# Nanobody substitutions against a RelE/StbE family toxin

The target is a type II toxin-antitoxin system mRNA interferase toxin of the RelE/StbE family, from Candidatus Beckwithbacteria.

Target sequence: MTGKTVKIEFSSAFSRHLKKLNPQIRKKLPALMVIFSGDPFHRRLKTHKLTGKLKDKYTFSLAPNLRIVFTFIDNNQTALFIDIGAHNQVYR

Starting nanobody, numbered sequentially along the chain: QLQLVESGGGLVQAGGSLRLSCTASGSVAAMGWFRQGPGKEREFVAVITRDGSSTYYVDSVKGRFTISRDNAKNTLYLQMNSLKSEDTAVYYCAALPFLYVWLSYWGKGTRVTVSS

Predicted starting complex, target first:
Amino acid sequence: MTGKTVKIEFSSAFSRHLKKLNPQIRKKLPALMVIFSGDPFHRRLKTHKLTGKLKDKYTFSLAPNLRIVFTFIDNNQTALFIDIGAHNQVYR
Amino acid sequence: QLQLVESGGGLVQAGGSLRLSCTASGSVAAMGWFRQGPGKEREFVAVITRDGSSTYYVDSVKGRFTISRDNAKNTLYLQMNSLKSEDTAVYYCAALPFLYVWLSYWGKGTRVTVSS
């Protein structure tokens, strides 16, 4: 019996940003995606909901000054990863 | 289709140790452990990347549990020391085969019971 998971999809913008990342940072993402798929709000991810123009969007931490922006689709069964950016860039 | 098979669960007294194993049918980018205790939601335990460069643990197990993998055998391990009754759970192996394949795969679980 498999446990419930959150599916993850990448936007084209996210995929482009991911390919440009420092390889050492990019290597962290697979482990974080395993954590995320079981619990998107796990404390290690430091996930929080955005406000204002970015309502309905969330971020979680990839590295100390680098966050992933995502939203839920398909009745919260899927998380769409939209963007990667520095802390001050993703909060605009 | 990736297959994951857990083993190593059992009954152990508090303060004891167990080692869990999970064998994958192929190469994977990351593997980890989750657990679900009686009447509780499933929670993350630990995860490791293929090259071992990234490891993460839930705070409640740090210093007591060690995750490792043997890539030649496609096998993930969880060494569980200083076990407590709150560690009683079904432990599930999870894996991500490739970064751009956004599905995670899960095993059927192995039961760990810690008696006082």

Every structure and every effect on binding described here is a computational prediction, not a measurement.

## Trial 1: A29→S

The starting design is the first parent, the best design so far, on which a trial is built. Its A29 rests against target P30. With serine there, predicted binding is essentially unchanged, and the parent stays. S29 keeps the proline contact, so either small side chain seems to fit.

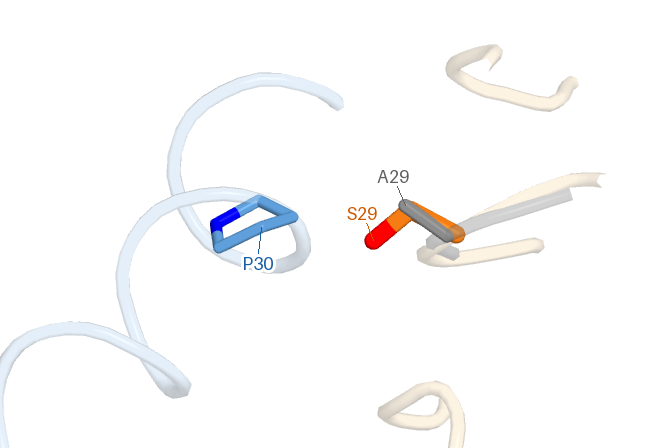
A29→S beside target P30, with the old side chain in gray, the new one in orange and target residues in blue. Only one of the repeated predictions is pictured each time, with dashes for its possible hydrogen bonds; some don't hold up in repeat predictions, and the text doesn't count them.

## Trial 2: V47→I

Binder V47 sits on a hydrophobic patch formed by A31, V34 and I35 of a target helix. The isoleucine variant comes out far behind in the prediction and is dropped. It cannot be placed reliably on the target, so there are no new contacts to read. Valine probably fits too closely to leave room for another carbon.

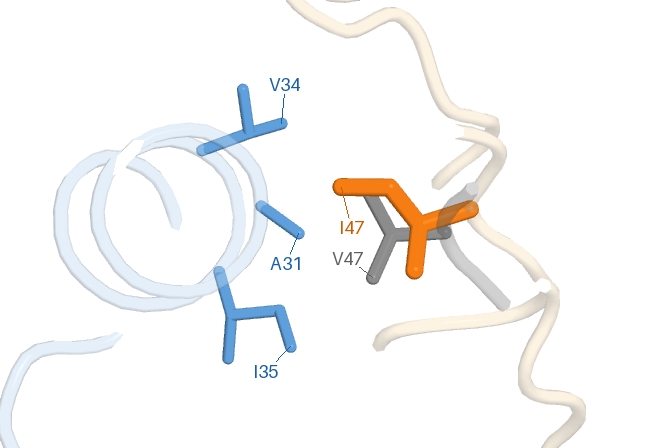
V47→I with target A31, V34 and I35.

## Trial 3: T49→H

Binder T49 lies against A31 on the same target helix. Histidine here is expected to reduce affinity, so threonine stays. The modelled complex is too uncertain to interpret, though an imidazole ring may be too bulky this close to the helix.

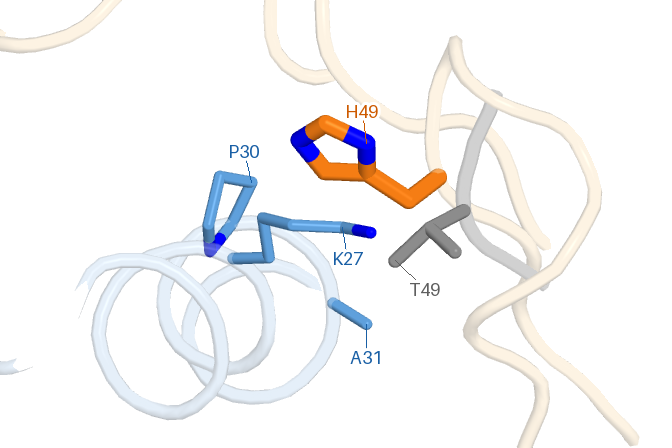
T49→H with target K27, P30 and A31.

## Trial 4: S53→D and S104→P

Binder S53 has no consistent partner, while S104 hydrogen-bonds to target S37. Together, the substitutions leave the prediction about level, and neither is kept. D53 forms a salt bridge with target K27, and P104 loses hold of S37. A gain may be cancelling a loss, or both interactions may matter little.

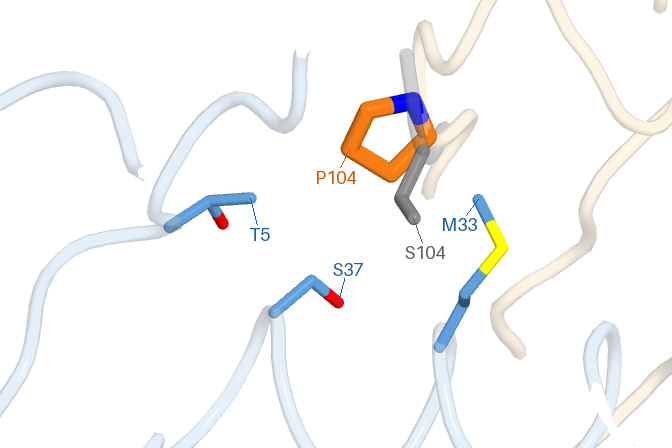
S104→P with target T5, M33 and S37.

## Trial 5: L103→Y

Binder L103 leans on K7, in a strand of the target. The tyrosine variant is expected to be a stronger binder and becomes the parent.

Y103 itself has no persistent contact with the target. The differences appear at the target's N-terminus, where binder R42, Y92 and W106 pick up M1, and R42 leaves G3. Tyrosine might alter how its loop sits, but the contacts do not really explain the gain.

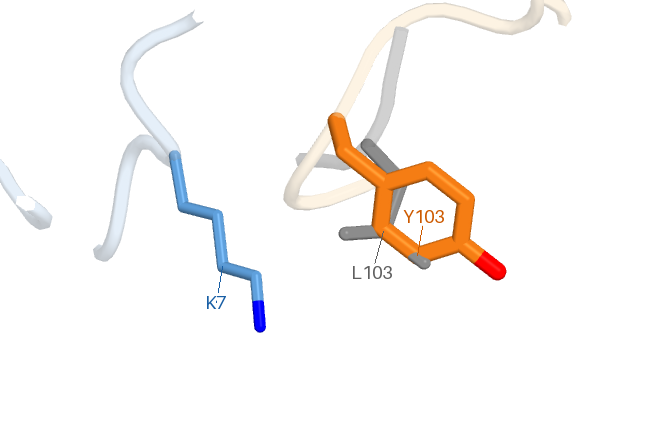
L103→Y with target K7.

## Trial 6: S104→V

In the new parent, binder S104 still hydrogen-bonds to target S37. With valine, the modelled interface improves greatly, and V104 is carried forward alongside Y103.

Valine gives up the hydrogen bond and fits against S37 instead. Nearby, binder W102 gains a hydrogen bond to the backbone of target I8, and binder Y100 reaches target K19. Farther off, binder Y56 hydrogen-bonds to target R44. A compact, β-branched side chain plausibly fills the space better than serine and steadies the CDR3 loop against the target.

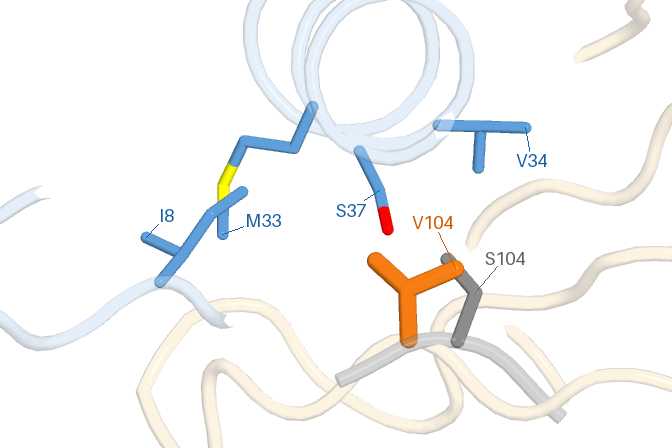
S104→V with target I8, M33, V34 and S37.

## Trial 7: A30→V and Y56→W

Binder A30 touches target P30, while Y56 lies across target A31, L32 and R44 and hydrogen-bonds to that arginine. Enlarging both is expected to hurt badly, and the parent stands.

V30 now meets target P30, A31 and V34. W56 contacts target A31, I35 and R44, without the hydrogen bond. Meanwhile, binder A29, T49 and L96 lose their respective contacts with target P30, A31 and M33. The added bulk may lift the binder off the helix, although neither substitution can be blamed alone.

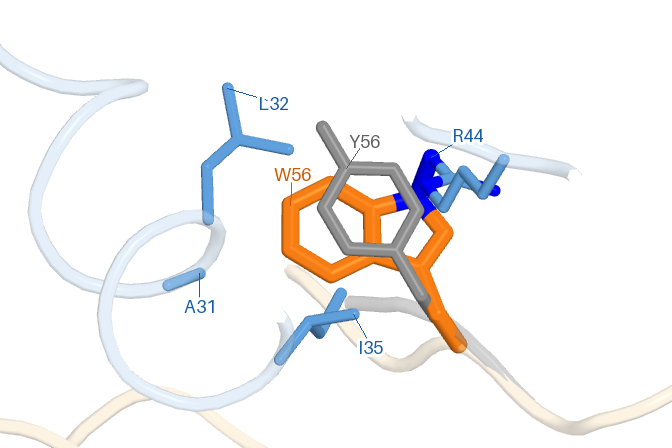
Y56→W with target A31, L32, I35 and R44.

## Trial 8: A94→Y

Binder A94 only grazes target V34. Tyrosine is expected to make a much weaker binder and is not kept. No dependable binding geometry emerges. The likeliest reading is that a space suited to a methyl group cannot take an aromatic ring.

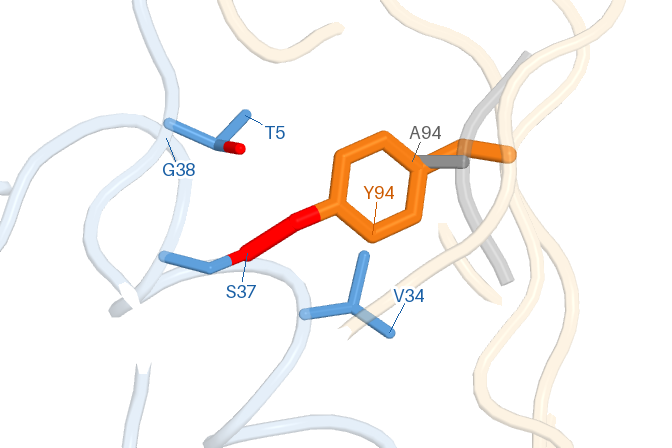
A94→Y with target T5, V34, S37 and G38.

## Trial 9: W102→M

Binder W102 lies along target strand residues I8, E9 and F10 and hydrogen-bonds to the I8 backbone. Methionine makes little difference to the prediction, and the parent keeps tryptophan. M102 holds on to E9 and F10 but loses I8, hydrogen bond included. That bond appears dispensable when a long hydrophobic side chain still covers the strand.

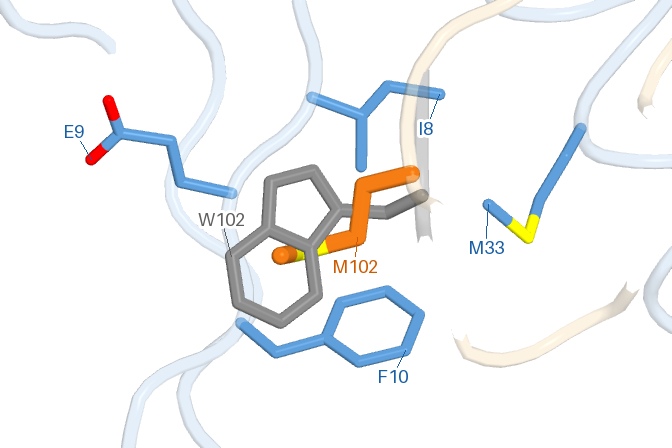
W102→M with target I8, E9, F10 and M33.

## Trial 10: V104→L

Binder V104 sits against target S37. With leucine, the modelled interface deteriorates sharply, so valine remains.

L104 reaches target V34 as well as S37, but binder F34 loses target I35, and binder W106 loses S37. At target R44, the hydrogen bond from binder Y56 disappears and the like charge of binder K62 draws close. Leucine seems to overfill the site and shift the binder, making its new contact at its neighbours' expense.

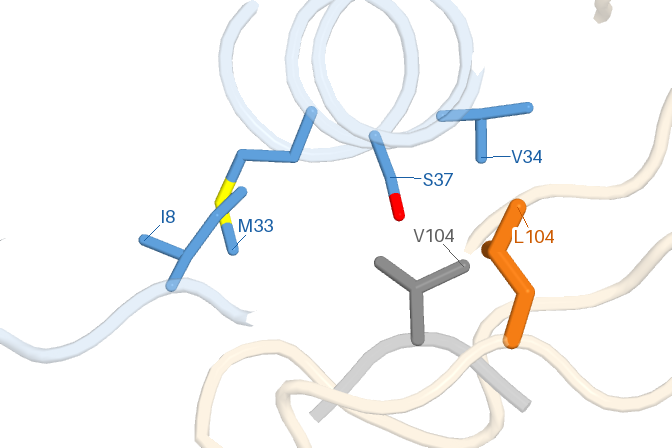
V104→L with target I8, M33, V34 and S37.

## Trial 11: V47→M and W102→V

Binder V47 covers target A31, V34 and I35, and W102 runs along target I8 to F10. The double substitution falls far behind the parent in the prediction and is set aside.

M47 loses target V34. V102 touches target I8, F10 and M33, but gives up E9 and the backbone hydrogen bond. Binder T49 and Y56 also come away from target A31. Trial 2 makes position 47 a reasonable suspect, but the shorter side chain at 102 could contribute too.

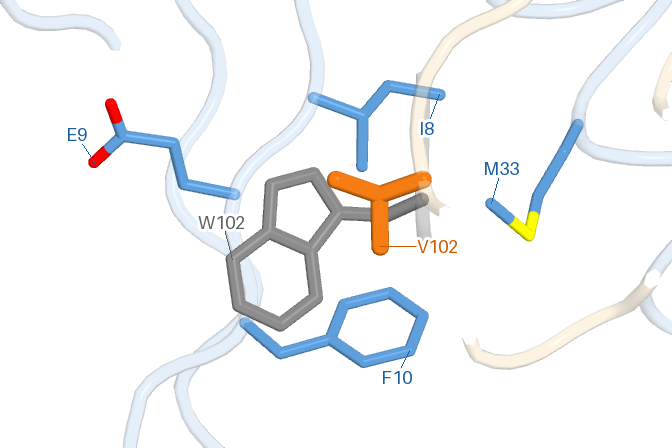
W102→V with target I8, E9, F10 and M33.

## Trial 12: A95→G

Binder A95 makes only glancing contact with target V34. Removing its methyl group is expected neither to help nor to hurt, and alanine stays. G95 has no regular partner on the target, which suggests that the methyl contributes little.

As in trial 10, binder K62 approaches target R44 and binder Y56 loses its hydrogen bond. Those shifts alone are therefore unlikely to explain the leucine result.

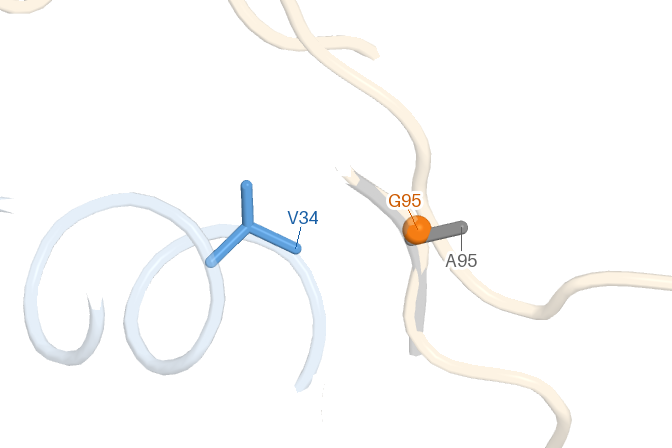
A95→G with target V34.

## Trial 13: G32→N

Binder G32 lies just within reach of target V34. Predicted affinity drops steeply with asparagine, which is discarded. The variant has no trustworthy placement on the target. Glycine probably leaves clearance for the helix that an asparagine side chain would take away.

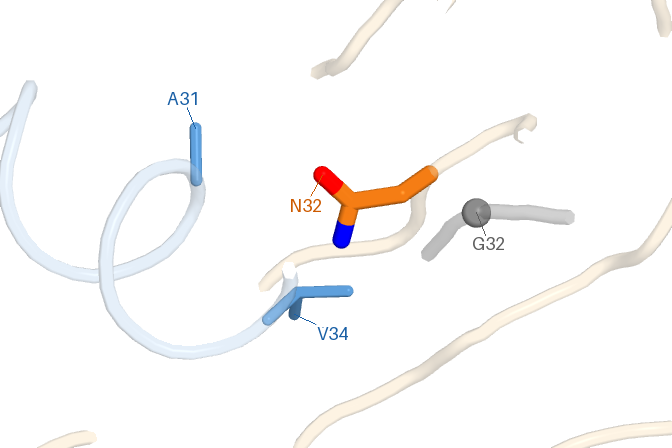
G32→N with target A31 and V34.

## Trial 14: S54→G

Binder S54 brushes target K27, K28 and A31. The glycine variant comes out about even in the prediction, leaving the parent in place. Only a faint contact with A31 remains at this position, so the serine hydroxyl seems to add little.

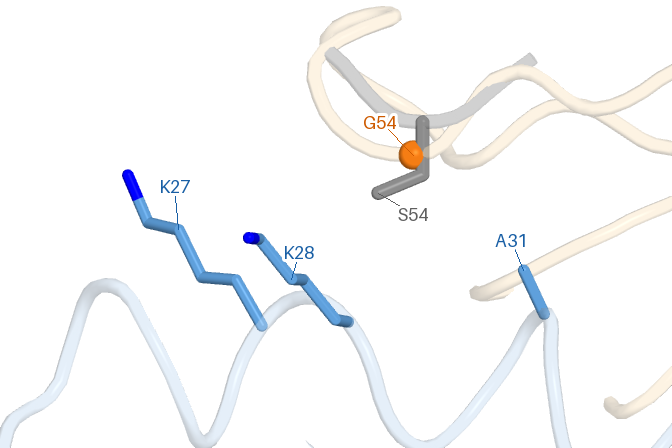
S54→G with target K27, K28 and A31.

## Trial 15: Y56→I

Binder Y56 contacts target A31, L32 and R44, with a hydrogen bond to the last. Isoleucine is expected to bind about as well, and tyrosine is retained. I56 settles against target I35 and R44 with no hydrogen bond. Nonpolar contact is apparently enough here, without either the ring or the hydroxyl.

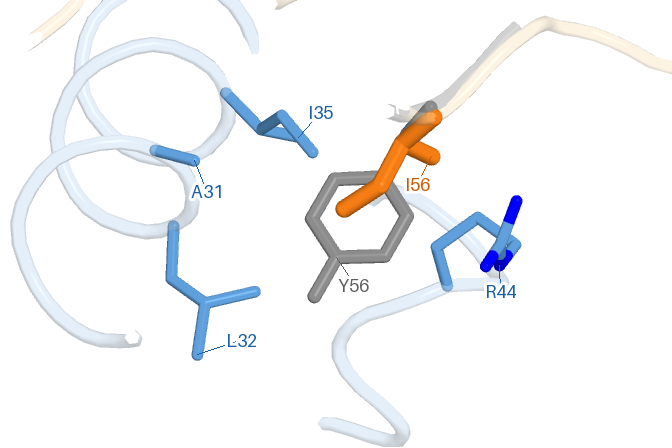
Y56→I with target A31, L32, I35 and R44.

## Trial 16: S53→D and S54→E

In this parent, binder S53 skims target K27, and S54 lightly touches target K27, K28 and A31. Making both acidic leaves the modelled interface about as good as before, and neither substitution is carried forward.

D53 forms a salt bridge with K27, and E54 forms one with K28. These lysines are probably well solvated at the interface edge, where pairing charges may only repay the cost of displacing water and restraining flexible side chains.

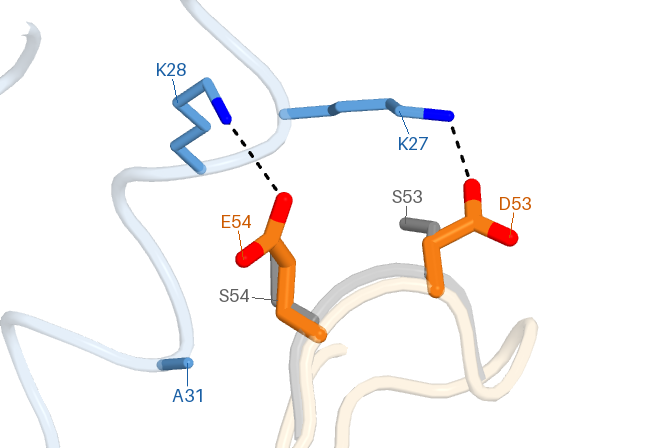
S53→D and S54→E with target K27, K28 and A31.

## Trial 17: A95→N and V104→I

Binder A95 is in marginal contact with target V34, and V104 rests on target S37. This pair is expected to reduce affinity severely, so the parent is unchanged.

N95 finds no stable partner, while I104 touches both V34 and S37. Binder F34 loses target I35, as it does with leucine at 104, and binder T49 loses target A31. The resemblance suggests crowding at 104 again, but an effect of the larger, polar N95 cannot be separated out.

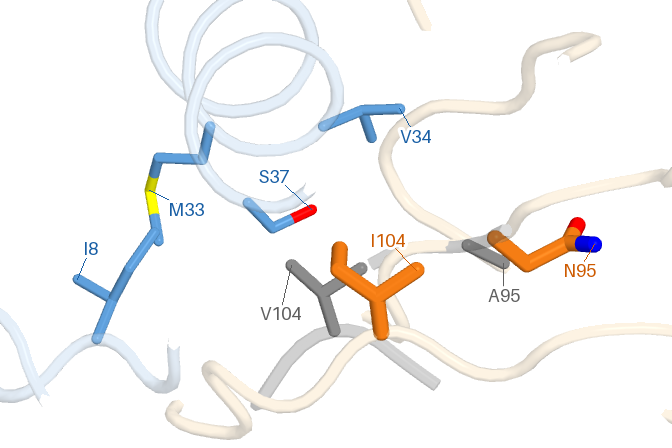
V104→I and A95→N with target I8, M33, V34 and S37.

## Trial 18: V28→S and F98→K

Neither V28 nor F98 of the binder makes a sustained contact with the target. The variant carrying both substitutions comes out ahead in the prediction and becomes the parent.

S28 and K98 do not engage the target either, so the contacts offer no explanation. Replacing hydrophobic loop residues with polar ones may favor the bound loop conformations, and either substitution or both could be responsible.

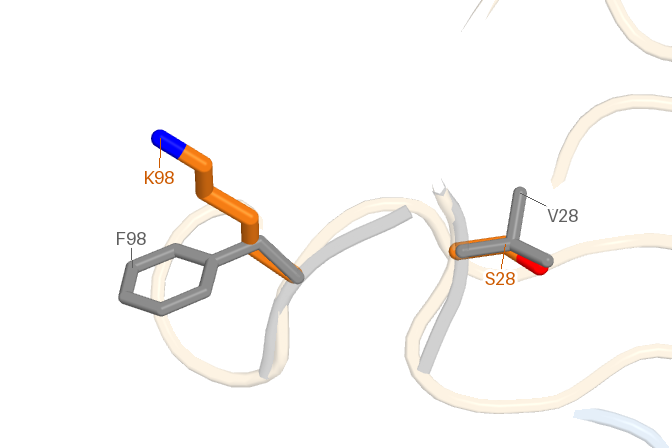
V28→S and F98→K, with no target residue near enough to be drawn.

## What this target wants from a binder

The best design overall comes from trial 18 and carries V28→S, F98→K, L103→Y and S104→V. It is expected to be a much stronger binder than the starting nanobody, and its interface is predicted with confidence.

Final sequence: QLQLVESGGGLVQAGGSLRLSCTASGSSAAMGWFRQGPGKEREFVAVITRDGSSTYYVDSVKGRFTISRDNAKNTLYLQMNSLKSEDTAVYYCAALPKLYVWYVYWGKGTRVTVSS

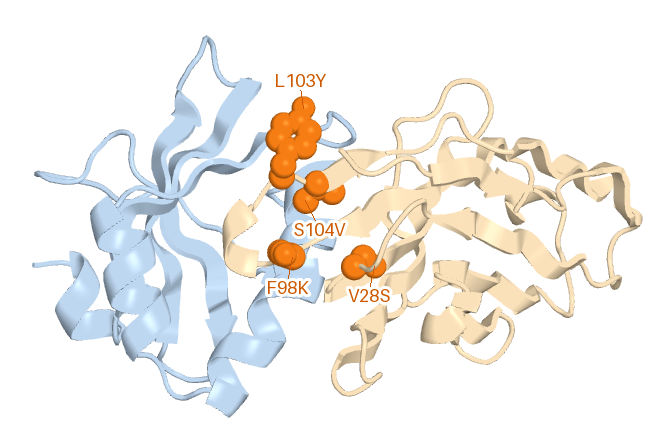
The whole final complex, with the target in pale blue, the binder in pale orange and the side chains that differ from the start as orange spheres.

The predictions favor a close-fitting, largely hydrophobic surface over the target helix from P30 to G38, supplied by binder A29, A30, F34, F44, V47, T49, Y56, L96, V104 and W106. Binder L99 and Y100 extend that surface toward target L18, W102 covers the target strand from I8 to F10, and binder D59 pairs with target R43. Several of these positions are never varied, so their roles rest on modelled contacts alone.

Along the helix, size seems to matter most. The predictions favor valine at binder positions 47 and 104, threonine at 49, glycine at 32 and alanine at 94. There is more freedom at 56, where isoleucine can stand in for tyrosine, and at 102, where methionine can stand in for tryptophan. Away from direct contact, the predictions prefer Y103, and S28 together with K98.

Extra salt bridges to target K27 and K28 bring no clear predicted benefit. The main thing to avoid is excess bulk facing target A31, V34 and S37, where even one carbon beyond valine, as in I47 or L104, is expected to cost a great deal of affinity.